Q: What chemical problem does this site on the Dioscorea pectinesterase inhibitor domain-containing protein pose?

A: Its largely helical surface mixes nonpolar side chains with polar and charged ones. A binder must cover the former without stranding the latter away from water or hydrogen-bond partners. All structures and outcomes here come from computation, not measurement.

Q: The target's sequence is: MGLLKVSSILIIFTTTLLNPLTIMSMQQQEEQVTGFMTTDEDLISKTCNQTSYSDVCMSTLLSNSSTHNATVADLAAVSIIATTSHAINTTAIIAAMINGSGDDLDQCLNDCSVEYGDAVSELQEAVEALQRCDYETVNVKVSAAMTNSDTCEGGFEDEGESSPLTQRNEFFFKLCSNALAIVKLLG

The starting 67-residue minibinder is: MSLEKKKKFLKKEKELVKKLDKMYEIMKGFSGGFAEEYKEYKKSNDEALKNLEKEIEELEKELEKKK

Modelled complex:
């Protein structure tokens, strides 16, 4: 179903509409639509092709792409802010999982809450550094946030616990990796 | 989870959402192209802060009743 969205429209018009003038009009309209990639969508595609997790990059940046005249610096800022939003949602999810018993799982979850809180602080400093074009500091701070999610995941392994946060930690890692790749395009 | 511990988690979440709010203010300065997204993000974040404040107030009232 999803792979046929554009193709379905074309097939439906070509198979159900036998009028040659109508077919020619739709082909011309389709050529204009397919030739009209906005400047923002082209920049996002080129930028995301430089990341290791281009599908995550595209979904992150396209969901925020109602703008025009975006720069690579703008895309880096969006990437870091989306990463921060994910971290904050992760702390809320952790809080919902903590039952208050103080068992080993609760302790691992509390440690992850600390790690993600630290990650949010690192990412705030990264955006501030990005604003002043201090790309070395952006790199250091996003890398530190990336390490925080690895420490969270590793804490469960260290205690012999099955991590309930693996998918969230993996996604956060991918977001940080993509942000680092985008910032690298700036310097 | 105890009410006191739940209050601590909500206060932590509120502080993190405040940090994100400051980051949105910085984003406003990057590009006029994100002006519409900034407004939607800001509105959503302000609602999250308002809801967190309400929940904290309710917990504080409950804790006071236990004294």
């Amino acid at each position: 179903m999803g792979l046929l969205k554009v193709s379905s429209i074309l097939i439906i018009f070509t198979t159900t509409l036998l009028n040659p003038l109508t077919i020619m009009s739709m082909q011309q309209q389709e050529e204009q639509v397919t030739g009209f990639m906005t400047t923002d969508e082209d920049l996002i595609s080129k930028t995301c092709n430089q990341t290791s997790y281009s599908d995550v990059c595209m979904s992150t940046l396209l969901s925020n792409s109602s703008t025009h005249n975006a720069t690579v610096a703008d895309l880096a800022a969006v990437s870091i802010i989306a990463t921060t939003s994910h971290a904050i949602n992760t702390t809320a999810i952790i809080a919902a999982m903590i039952n208050g018993s103080g068992d080993d799982l609760d302790q691992c979850l509390n440690d992850c809450s600390v790690e993600y809180g630290d990650a949010v602080s690192e990412l705030q400093e990264a955006v501030e550094a990005l604003q002043r074009c201090d790309y070395e500091t952006v790199n250091v701070k996003v890398s530190a946030a990336m390490t925080n999610s690895d420490t969270c995941e590793g804490g469960f392994e260290d205690e012999g616990e099955s991590s309930p946060l693996t998918q969230r930690n993996e996604f956060f890692f991918k977001l940080c990796s993509n942000a680092l790749a985008i910032v690298k395009l700036l310097g | 989870m105890s009410l006191e511990k739940k209050k601590k988690f909500l206060k932590k979440e509120k502080e993190l959402v405040k940090k994100l709010d400051k980051m949105y203010e910085i984003m406003k300065g990057f590009s006029g192209g994100f002006a519409e997204e900034y407004k939607e993000y800001k509105k959503s974040n302000d609602e999250a802060l308002k809801n967190l404040e309400k929940e904290i107030e309710e917990l504080e009232k409950e804790l006071e009743k236990k004294k």

In the first trial, would the binder replacements L20->F and E37->A hurt its grip?

A: No, they are predicted to improve it. In helix 1, F20 keeps leucine's contacts with target T84, S85 and I88 and adds I81. In helix 2, A37 settles against target N64. The pose also shifts, so neither earns sole credit. This becomes the running best.

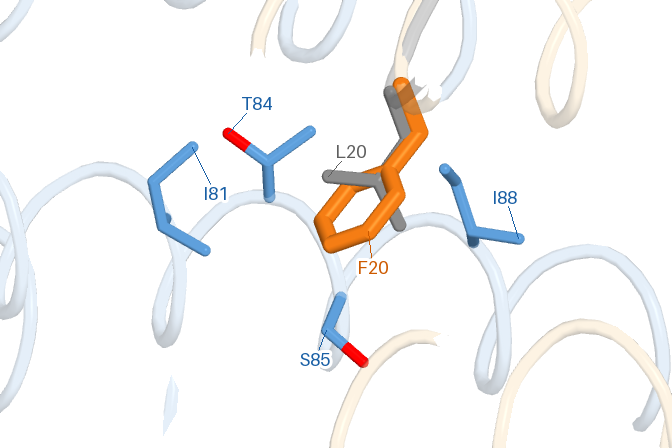
L20->F beside target I81, T84, S85 and I88, with the old side chain gray, the new orange and the target blue. These views use one predicted model apiece and draw its polar contacts as dashes; the text follows the consensus of the predictions, so the two can differ.

Q: After K5->E and Y41->E, how well does it bind?

A: Probably less well, so both are dropped. Binder K5 loses its salt bridge to target D106 and its contact with I98. Y41 lies against target N64, I81, A82 and S85, whereas glutamate only grazes S85. Either loss could matter.

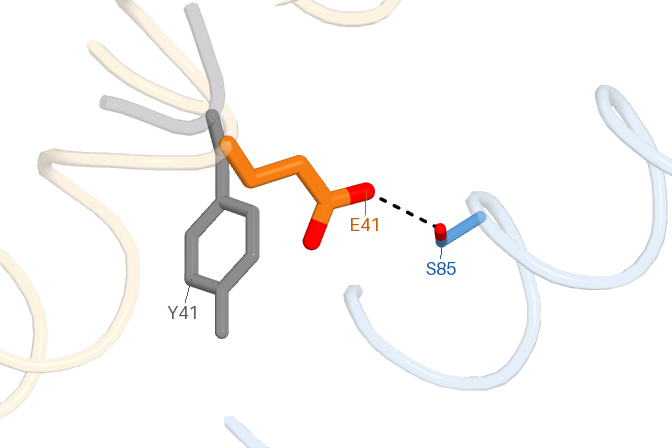
Y41->E near target S85, with the old binder laid onto the new pose.

Q: With S2->E and V17->I, does binding go down?

A: No, predicted binding goes up. The longer E2 rests against N99 in a target loop, which serine only brushes. Position 17 hardly reaches target I88 either way. Their separate effects are unknown, and both join the running best.

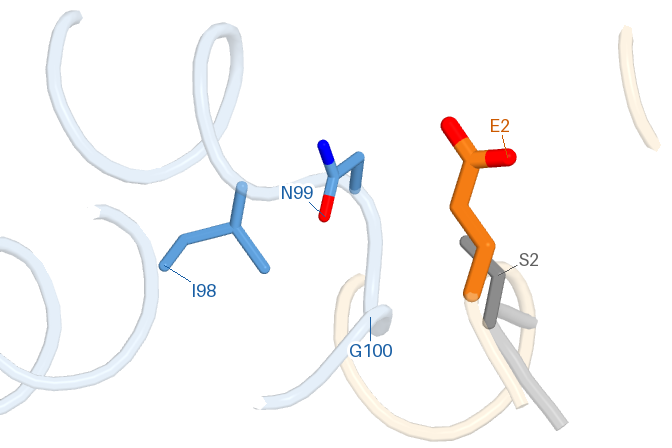
S2->E near target I98, N99 and G100.

Q: Is Y41->E alone predicted to bind more strongly?

A: No, far more weakly, and it is discarded. Glutamate hydrogen-bonds to target S85 but gives up the ring's packing on I81 and A82, and the pose shifts. A carboxylate seems a poor cover for this mostly nonpolar patch.

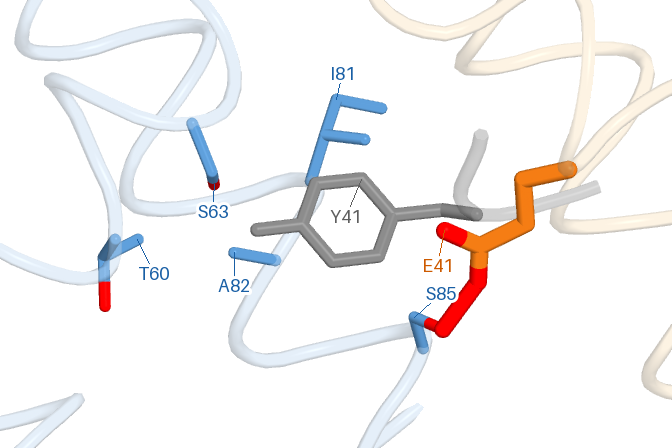
Y41->E with target T60, S63, I81, A82 and S85.

Q: Do E2->S and K5->L leave binding intact?

A: No, they impair it in the prediction, so neither stays. Serine lets go of most contact with target N99. Leucine still touches target I98 but cannot pair with D106, suggesting that lysine's charge is useful, though this trial cannot separate the two losses.

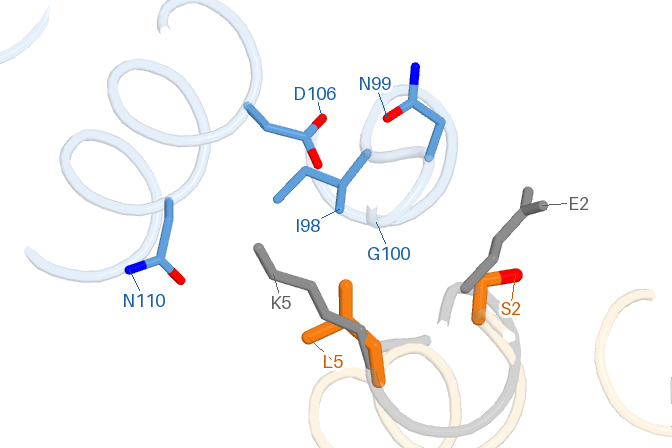
K5->L and E2->S with target I98, N99, G100, D106 and N110.

Q: With L16->W, would the binder hold on more firmly?

A: No, about as firmly as before, by prediction. Tryptophan keeps leucine's contacts with target T91, G117 and V120 but loses I88, which binder I17 picks up. The extra bulk appears tolerated without benefit, and leucine stays.

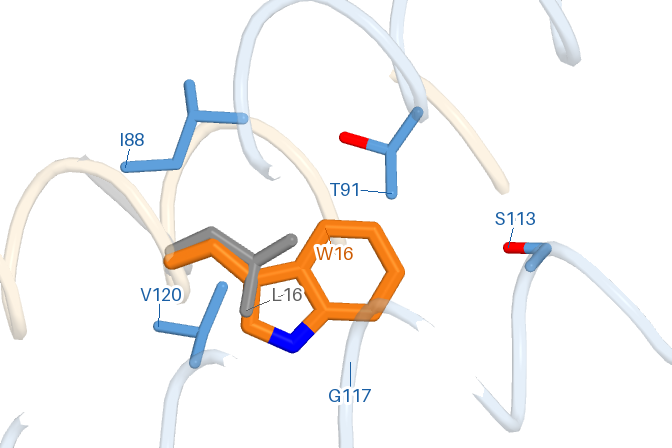
L16->W with target I88, T91, S113, G117 and V120.

Q: Would E13->P hurt the grip?

A: Yes, it is expected to weaken binding. Binder E13 touches target I88 and A92 and hydrogen-bonds to T91 and the A92 backbone. Proline retains only the A92 packing and, lacking an amide hydrogen, may also strain helix 1. It is not kept.

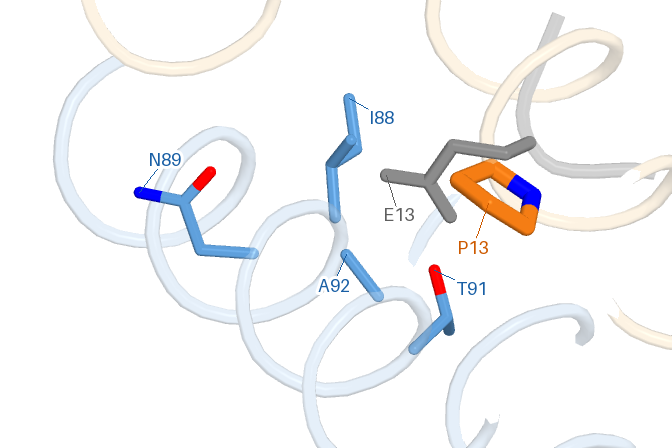
E13->P with target I88, N89, T91 and A92.

Q: After E13->D and S31->R, how well does it bind?

A: Probably far less well, and both are dropped. The shorter aspartate keeps only the hydrogen bond to target T91. In the binder's loop, arginine preserves the backbone bond to target D74 but loses serine's side-chain bond, forming no salt bridge despite its charge. The damage could come from either.

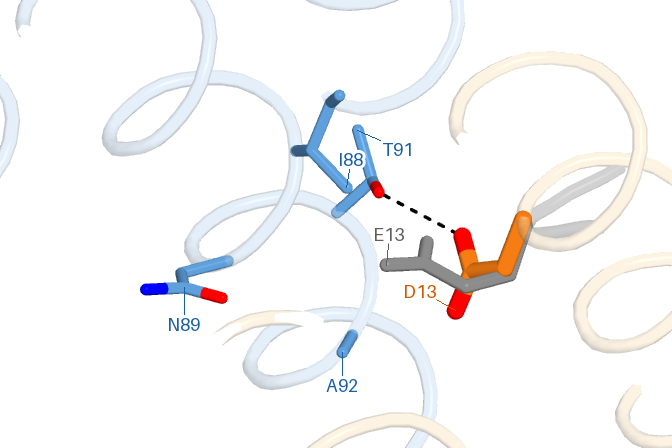
E13->D with target I88, N89, T91 and A92.

Q: With L16->N, does binding go down?

A: Yes, the prediction goes down, so leucine remains. Asparagine touches target I88 and V120 but loses T91 and G117. Since tryptophan is tolerated, this spot seems to prefer a sizeable nonpolar side chain to a small amide.

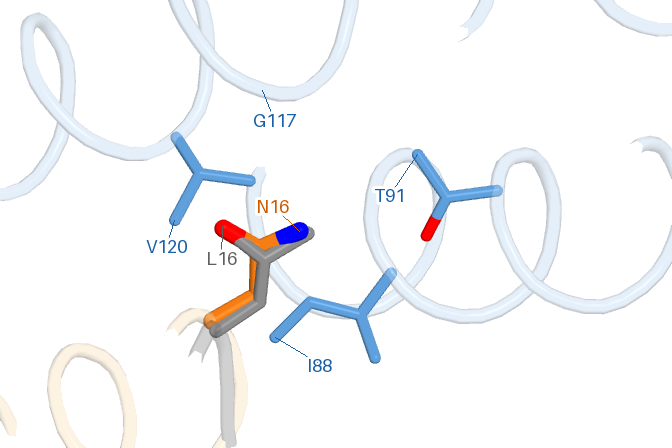
L16->N with target I88, T91, G117 and V120.

Q: Is the variant with K6->R and F30->D predicted to bind more strongly?

A: No, much more weakly, and it is set aside. Binder K6 hydrogen-bonds to the target backbone at A95, A96 and I98, while arginine finds no lasting contact. In the loop, F30 covers target A73, D74, A77, L130 and Q131; aspartate offers just a hydrogen bond to Q131. The pose shifts, and both replacements may contribute.

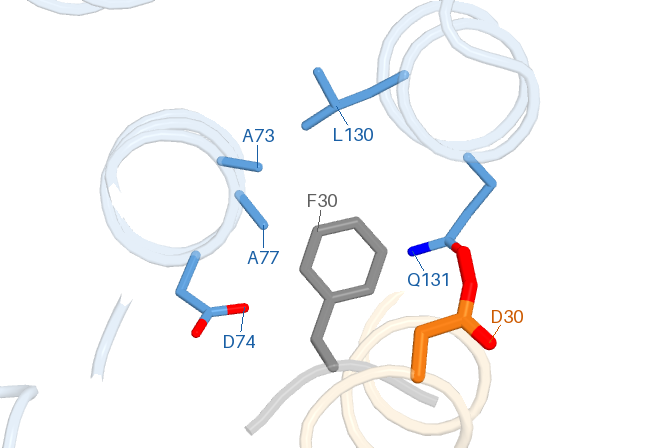
F30->D with target A73, D74, A77, L130 and Q131.

Q: Do E2->D and Y41->W leave binding intact?

A: No, modelled binding suffers, so neither is kept. Aspartate only skims the target loop around N99. Tryptophan keeps tyrosine's contacts and adds target V78, but binder F9 and L16 lose some packing. The larger ring cannot be judged separately here.

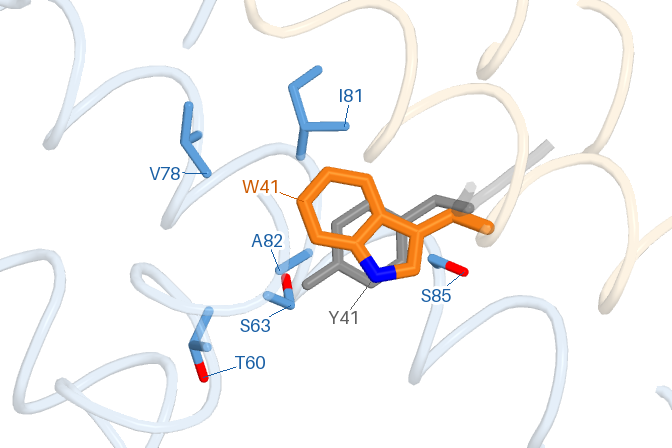
Y41->W with target T60, S63, V78, I81, A82 and S85.

Q: With K6->R and A48->K, would it hold on more firmly?

A: No, far less firmly in the prediction, and both are discarded. Arginine again loses lysine's bonds to the target backbone, while position 48 scarcely meets the target either way. That points toward K6->R, although it is not tested alone.

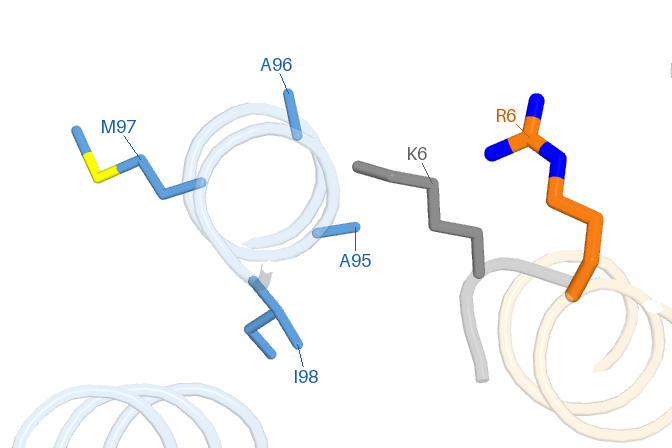
K6->R with target A95, A96, M97 and I98.

Q: Would F9->H and L16->M hurt the grip?

A: No, predicted binding holds steady, and the running best is unchanged. Histidine keeps target A95, loses I98, and turns packing on N110 and S113 into hydrogen bonds. Methionine, still nonpolar, retains leucine's contacts except target G117. Gains and losses may cancel.

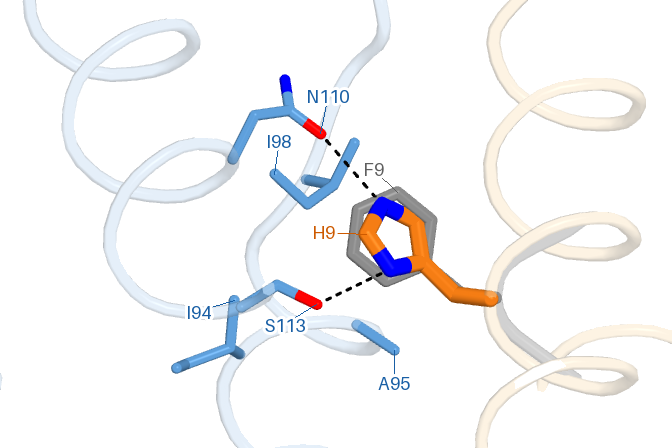
F9->H with target I94, A95, I98, N110 and S113.

Q: After Y41->R, how well does it bind?

A: Probably far less well, so tyrosine stays. Arginine makes no stable target contact, the pose shifts, and binder K6 loses its bonds to the target backbone. Neither charge tried here seems able to replace a ring against target I81, A82 and S85.

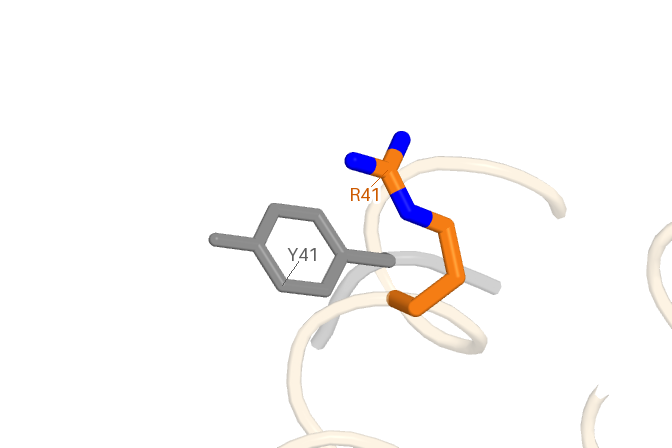
Y41->R, with the old binder laid onto the new pose and no target residue close enough to draw.

Q: With G33->Y, does binding go down?

A: No, it is predicted to go up. At the start of helix 2, glycine offers only a backbone hydrogen bond to target S66. Tyrosine instead nestles against target I44, A70, L75 and V78 and hydrogen-bonds to the L61 backbone. Covering that nonpolar patch probably explains the gain, and it is kept.

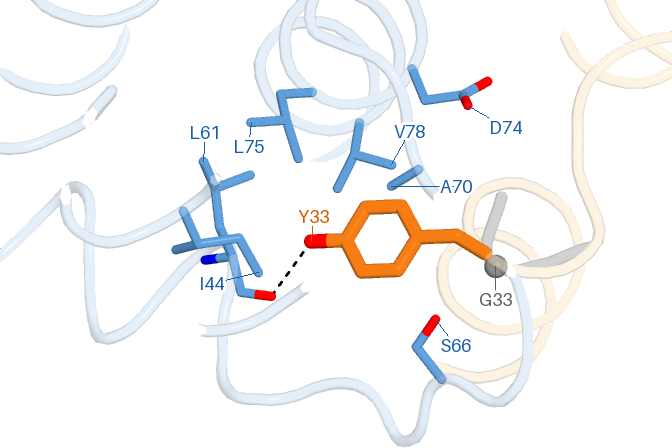
G33->Y with target I44, L61, S66, A70, D74, L75 and V78.

Q: Which design is best overall?

A: That one, carrying S2->E, V17->I, L20->F, G33->Y and E37->A. It is predicted to bind far better than the start, with a confidently modelled interface.

Its sequence is: MELEKKKKFLKKEKELIKKFDKMYEIMKGFSGYFAEAYKEYKKSNDEALKNLEKEIEELEKELEKKK

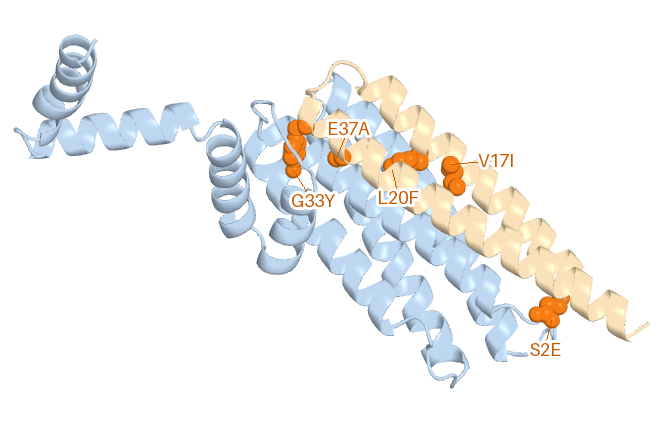
The final complex, with the target pale blue, the binder pale orange and the changed side chains as orange spheres.

Q: What does this target want from a binder?

A: The predictions favor aromatic cover for its nonpolar patches, most clearly binder Y33 against target I44, L75 and V78, and Y41 against target I81 and A82. Binder F20 and F30 fit that pattern, though neither is changed alone. Position 16 suits a sizeable nonpolar residue near target V120.

They also favor polar side chains with the right reach: binder E13 toward target T91 and A92 and, on evidence from paired replacements, K6 at the backbone around A95, K5 beside D106, E2 against N99 and S31 at D74.

They argue against glutamate or arginine at binder position 41, asparagine at 16 and proline at 13. Even the conservative-looking K6->R and E13->D deserve caution, since preserving charge need not preserve hydrogen bonds.